The target, a CAP domain-containing protein from Streptomyces: MVNTERARQGCKPVTVNAKLQAAAQAHSDDMAARNYYEHDTPEGVGPGARMTAAGYHWSTWGENIYKSPKDAQTAMDGWMKSPGHRDNILNCAFKEIGVGINMSANGPWWTQDFGAAS

The starting binder, a 74-residue miniprotein: MKREIDVEPESDDAFIVSVRQNDNKDSYTQIRNTKKDIEDREEYVERFIEKLRDNGLSDEEILLVFLKLKELMS

Structure prediction before any mutation:
């Protein structure tokens, strides 16, 4: 899905990175557990710090979050209609991706973490 | 809908360009750079501008990055 849209832009495909995946999943789980919808945790811990803590040594990163879409196509459609979210998906500098999903009753909670390693 | 641009020191030799939309609720991107990226040499500055464009910054946002760098480096 992401790589379909990136191909239309002329970007190379992103590949799944386990460390980005772990960071993205943890953030979706945390947003669900503590019922907040933000990139930074309530403690002020941002996406870059979470990716570093997961062992991903980034030169650049991007993060998209979304609440309420019940499936991946609906989440993707919404992100592509939002200029900022679409810019992350279509950023050709990113090489890797991780996606976190939490299907709790107060959600679902989606996190896309993109990156390029140093 | 305007994005929020910040330039933050990371170390004596490094800084981070941050791009946000709607504070912490939409998209968020950071780009790690060295101070050599912005040395007063045309080739380095051109590469830095190109890097920002590759990451989706508009000409207005790139100008804002340079204004904030000027403040940081003063």
């Amino acid at each position: 899905m992401v790589n379909t849209e990136r191909a239309r832009q002329g970007c190379k495909p992103v590949t799944v990175n386990a460390k980005l995946q772990a960071a993205a999943q943890a953030h979706s789980d945390d947003m669900a557990a503590r019922n907040y919808y933000e990139h930074d945790t309530p403690e002020g811990v941002g996406p870059g710090a979470r990716m570093t803590a997961a062992g991903y040594h980034w030169s650049t990163w991007g993060e998209n979050i979304y609440k309420s879409p019940k499936d991946a196509q609906t989440a993707m459609d919404g992100w592509m209609k939002s200029p900022g979210h679409r810019d992350n998906i279509l950023n050709c500098a990113f090489k890797e991706i991780g996606v976190g999903i939490n299907m709790s009753a107060n959600g679902p909670w989606w996190t896309q973490d993109f990156g390029a390693a140093s | 809908m305007k994005r929020e641009i910040d330039v933050e020191p990371e170390s004596d030799d490094a800084f981070i360009v941050s791009v946000r939309q709607n504070d912490n609720k939409d998209s968020y991107t950071q780009i790690r750079n060295t101070k050599k990226d912005i040395e007063d040499r045309e080739e380095y500055v051109e590469r830095f501008i190109e890097k920002l464009r590759d990451n989706g910054l508009s000409d207005e946002e790139i100008l804002l990055v340079f204004l904030k760098l000027k403040e940081l480096m003063s």

The site centered on a target strand, Ser59 to Ile65, flanked by Trp58, His39, Asn91 and a helix bearing Gly84, His85 and Asn88. The binder laid its third strand alongside, pairing backbones through its Tyr28, Gln30 and Arg32. All structures and outcomes here are predictions, with no measured affinities behind them.

The first mutant combined Thr29His, Gln30Met, Ile31Ala and Asp54Asn, and was disfavored by the calculation. Binder Thr29 had hydrogen-bonded to target Asn88, and binder Gln30 to target Trp61, while the other two positions only grazed the site. Histidine may have been too bulky, and methionine lacks glutamine's amide, but the mutant could not be placed reliably and no single replacement could be blamed.

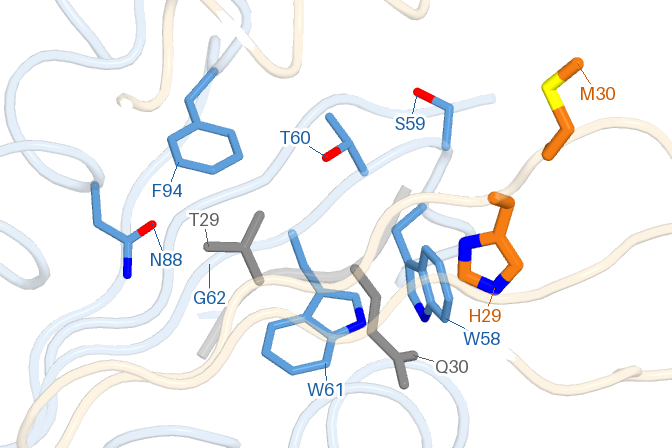
Thr29His and Gln30Met on the earlier pose near target Trp58, Trp61 and Asn88, with old side chains gray, new ones orange and target residues blue. Throughout, dashed lines are the polar contacts of just the one model drawn; only those that persist from model to model count as bonds in the text.

Ser27His, Gln30Tyr, Arg32Met and Asn55Leu together lowered the predicted affinity. The binder's small Ser27 had fitted against target Gly84 and His85, and its Asn55 had hydrogen-bonded to target Thr60 and Asn91. No dependable pose emerged, so crowding by the new rings and loss of polar contacts were only plausible causes.

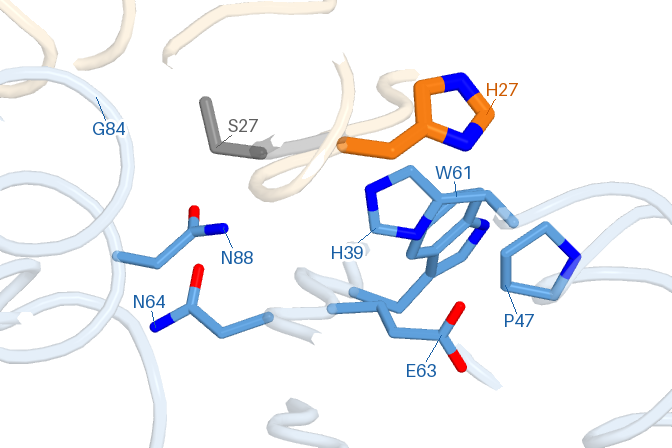
Ser27His on the earlier pose, near target Glu63, Gly84 and Asn88.

Gln30Leu with Ile31Thr was predicted to destabilize the complex. Binder Gln30 had rested against target Trp58 and Trp61. Leucine could offer those rings a nonpolar surface but no side-chain hydrogen bond, although its actual placement remained uncertain.

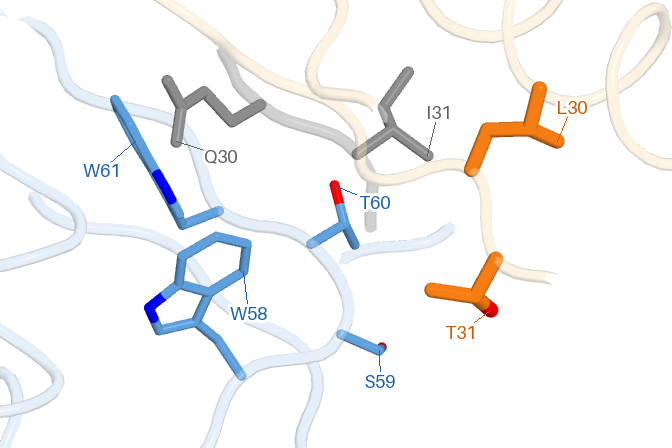
Gln30Leu and Ile31Thr on the earlier pose, beside target Trp58 to Trp61.

Ile31Thr alone was also expected to give a weaker binder, so the previous loss could not be pinned on leucine. Binder Ile31 had only brushed target Ser59 and Thr60, which hardly explained the result. Its hydrophobic side chain may have supported the binder's own fold.

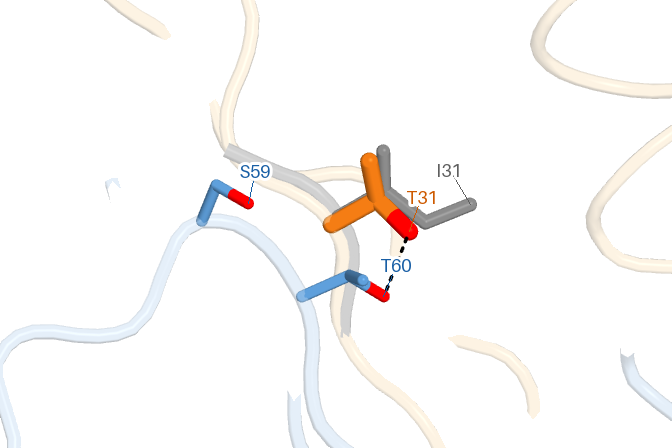
Ile31Thr beside target Ser59 and Thr60.

The pair Tyr28Asn and Asn55Arg was predicted to be harmful. The ring of binder Tyr28 had lain against target His39, Pro47 and Trp61, a patch that a short, polar asparagine would probably cover poorly. Arginine also put the hydrogen bonds of binder Asn55 at risk. The mutant's position was unresolved, and the two effects could not be separated.

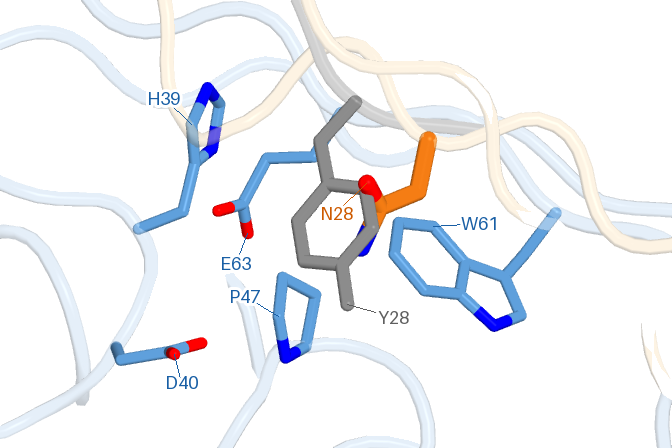
Tyr28Asn on the earlier pose, near target His39, Pro47 and Trp61.

With Arg32Asp, predicted affinity was lower. Binder Arg32 had stretched along target Trp58 and Ser59 and hydrogen-bonded to the backbone of that tryptophan. Aspartate is short, negative and a poor strand former, any of which might explain why no clear binding mode was found.

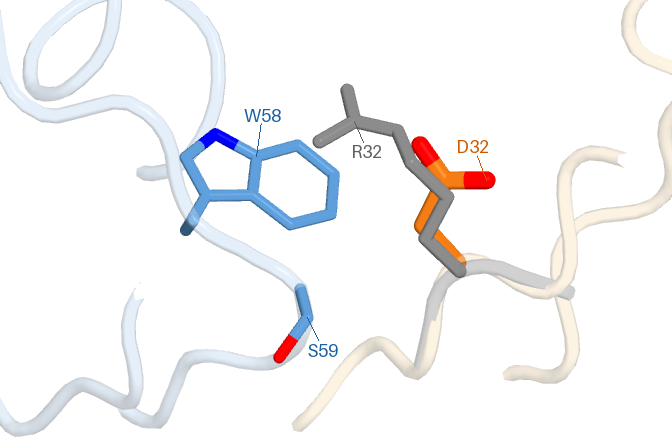
Arg32Asp beside target Trp58 and Ser59.

Thr29Val was disfavored by the calculation. Binder Thr29 had sat over target Gly62 while hydrogen-bonding to target Asn88. Valine has nearly the same shape, with a methyl in place of the hydroxyl, so the loss of a reliable pose suggested that the hydrogen bond mattered.

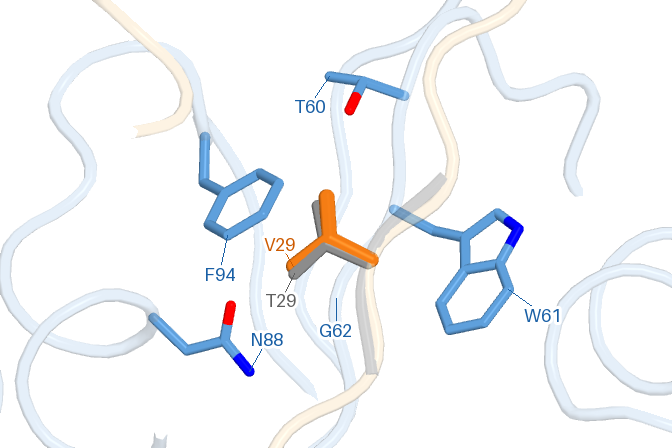
Thr29Val near target Gly62, Asn88 and Phe94.

Asp40Ser and Val45Ile, still made on the starting binder, were predicted to stabilize the complex, and this mutant became the best design so far. Neither position, one in a loop and one in the first helix, touched the target consistently before or after. Elsewhere, binder Asp26 gained a hydrogen bond to target Tyr37 and backbone pairing with target Ile65. Binder Ser27 traded a hydrogen bond to target Gly84 for one from its backbone to target His39, and binder Asn24 stopped packing against target Glu38. The pair may have acted indirectly, by extending the strand pairing.

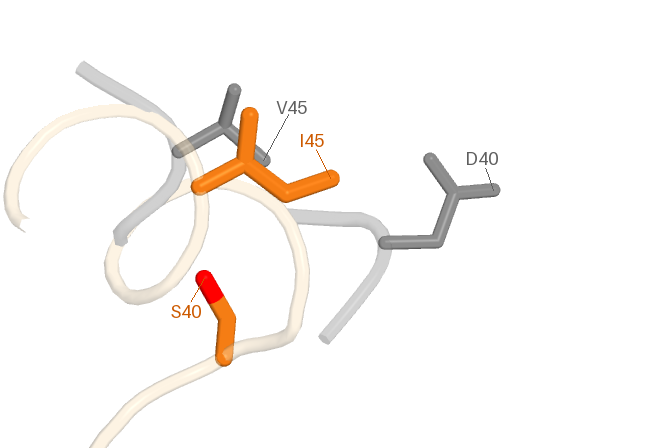
Asp40Ser and Val45Ile, with the old binder laid on the new pose and no target residue close enough to draw.

Tyr28Leu was predicted to be harmless, but offered no clear gain and was not kept. Leucine retained the packing against target His39 and Trp61 and the backbone pairing with target Glu63. It lost target Pro47, while its backbone hydrogen-bonded to target Asn88. Binder Gln21 and Asn24 also picked up target Pro83 and Ser82, respectively. A sizable hydrophobic side chain seemed sufficient here, even without a ring.

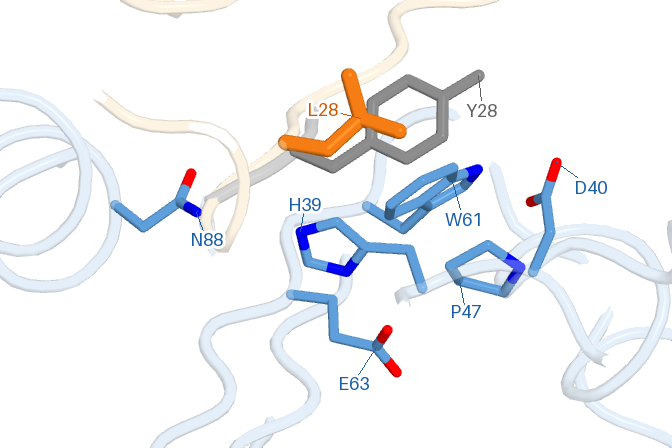
Tyr28Leu among target His39, Pro47, Trp61 and Glu63.

A mutant carrying Gln21Asn, Asp26Val, Tyr28Asp and Gln30Tyr was expected to be a far weaker binder. Binder Gln21 had touched target Gly84, and the other three residues had all paired with the target strand. Valine could not reproduce the side-chain hydrogen bond to target Tyr37, and aspartate would bring charge to the patch around target Trp61. These were likely contributors, though there was no trustworthy pose to check them against.

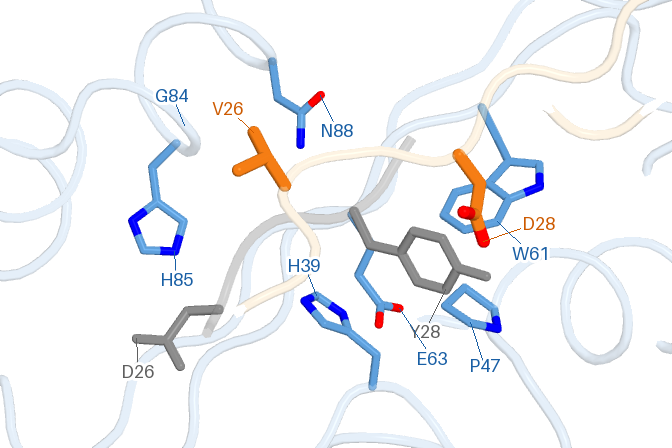
Asp26Val and Tyr28Asp on the earlier pose, near target His39, Trp61 and His85.

Ile16Met with Ile31Arg was strongly disfavored. Binder Ile16, on the second strand, had made only glancing contact with target Trp58, and binder Ile31 was similarly peripheral. Such contacts did not explain so large a loss. As with Ile31Thr, removing a hydrophobic, strand-favoring residue may have unsettled the binder's sheet.

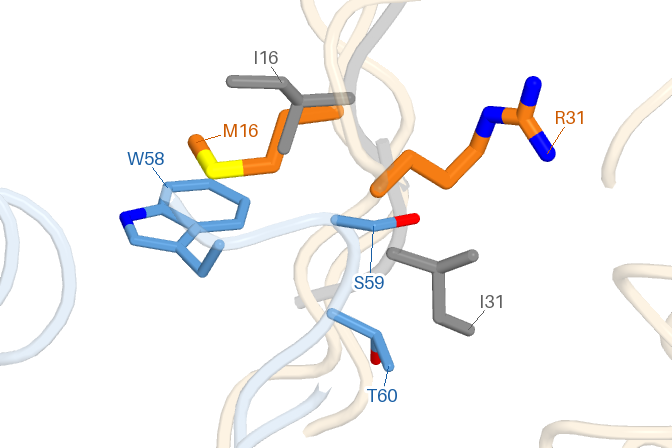
Ile16Met and Ile31Arg on the earlier pose, near target Trp58, Ser59 and Thr60.

Asn22Arg raised the predicted affinity and was carried forward. Neither residue at this binder loop position made lasting contact with the target, so the contacts left the gain unexplained.

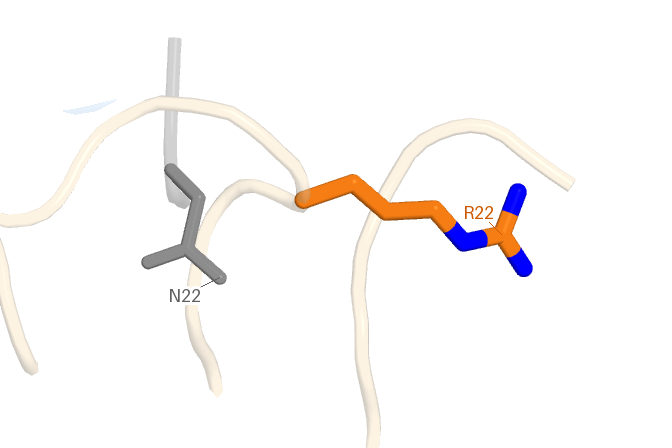
Asn22Arg, with no target residue near enough to show.

Asn55Ile was predicted to destabilize the complex severely. From the binder's first helix, Asn55 had bridged target Thr60 and Asn91 with hydrogen bonds. An isoleucine side chain can make neither bond, which may be why the mutant found no convincing position on the target.

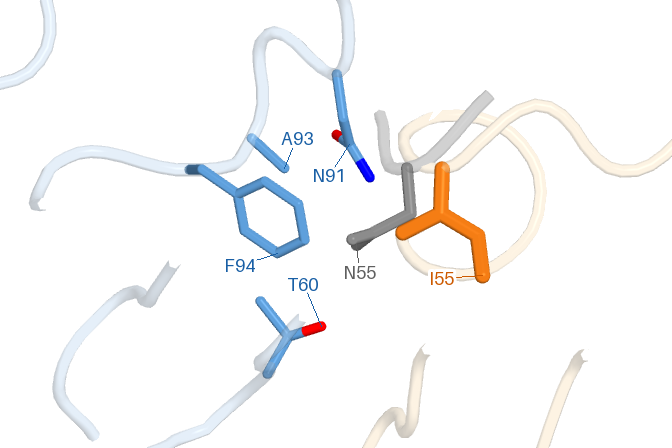
Asn55Ile near target Thr60, Asn91, Ala93 and Phe94.

Val65Ala was predicted to be helpful and joined the best design so far. This position in the binder's second helix had no persistent target contact with either side chain. Alanine suits helices better than valine does, so the benefit may have come through the fold.

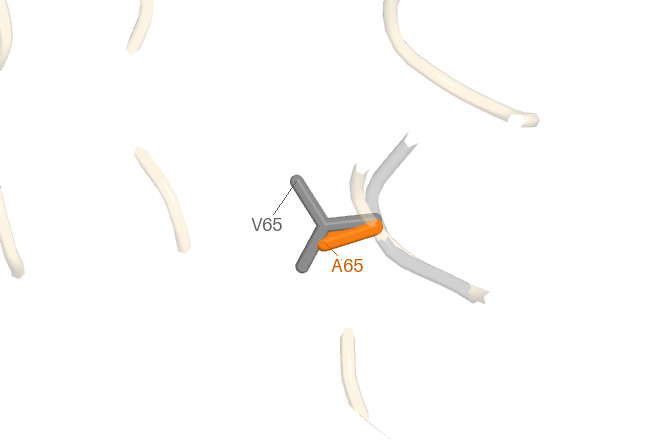
Val65Ala, with no target residue in drawing range.

Lys2Ser, Glu4Ile, Asn24Asp and Tyr44Phe were favored by the calculation, and all four were kept. Only binder position 24 met the target: asparagine had skimmed target Ser82 and His85, whereas aspartate, a good acceptor, hydrogen-bonded to that serine. Binder Ile16 also settled against target Trp58. Either contact could have helped, but no replacement was tested alone.

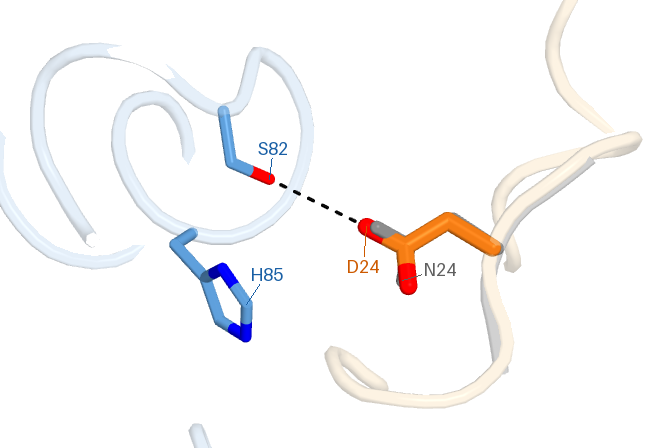
Asn24Asp beside target Ser82 and His85.

For Asn55Arg, predicted affinity was much lower than for the best design so far. Arginine lay against target Ala93 and gave up asparagine's hydrogen bonds to target Thr60 and Asn91, while binder Lys51 lost its bond to target Ser59. Together with Asn55Ile, this suggested that the position needed a side chain both polar and short.

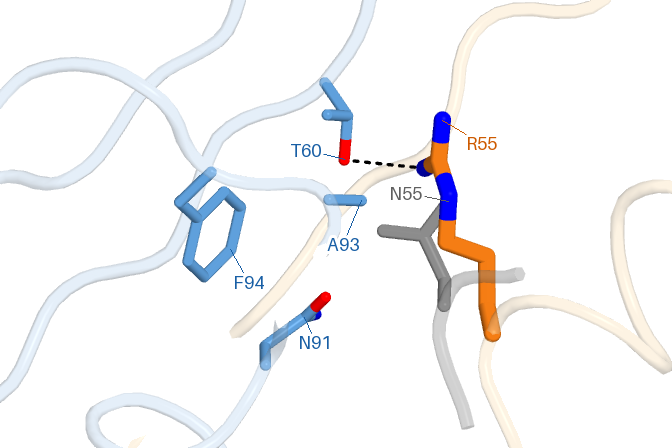
Asn55Arg near target Thr60, Asn91 and Ala93.

The best design overall carried Lys2Ser, Glu4Ile, Asn22Arg, Asn24Asp, Asp40Ser, Tyr44Phe, Val45Ile and Val65Ala. Its interface was modelled with confidence, and it was expected to be a far stronger binder than the start.

Its sequence: MSRIIDVEPESDDAFIVSVRQRDDKDSYTQIRNTKKDIESREEFIERFIEKLRDNGLSDEEILLAFLKLKELMS

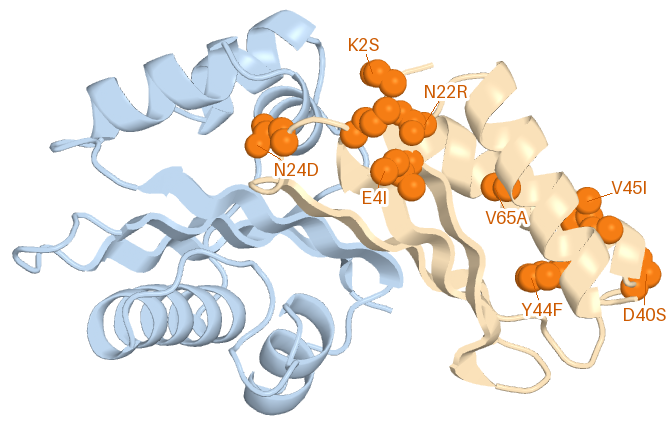
The final complex, with the target pale blue, the binder pale orange and side chains that differ from the start as orange spheres.

Against this target, the predictions favored a binder whose residues 26 to 32 paired with the target strand. On the binder, that meant Asp26 reaching target Tyr37, a small Ser27 against the target helix, tyrosine or leucine at 28 over target His39 and Trp61, and the Thr29 hydroxyl for target Asn88. It also meant long polar side chains, Gln30 and Arg32, along target Trp58, a hydrophobic Ile31, and the compact amide of Asn55 between target Thr60 and Asn91. The case for binder positions 26, 27 and 30 was less certain, since they were only changed in combination.

The predictions disfavored removing the hydroxyl at binder position 29, making 31 polar, putting aspartate at 32, or putting isoleucine or arginine at 55. Mutants with a short polar residue at 28 also fared poorly. Every predicted gain came from replacements outside the pairing strand, mostly at positions with no lasting target contact.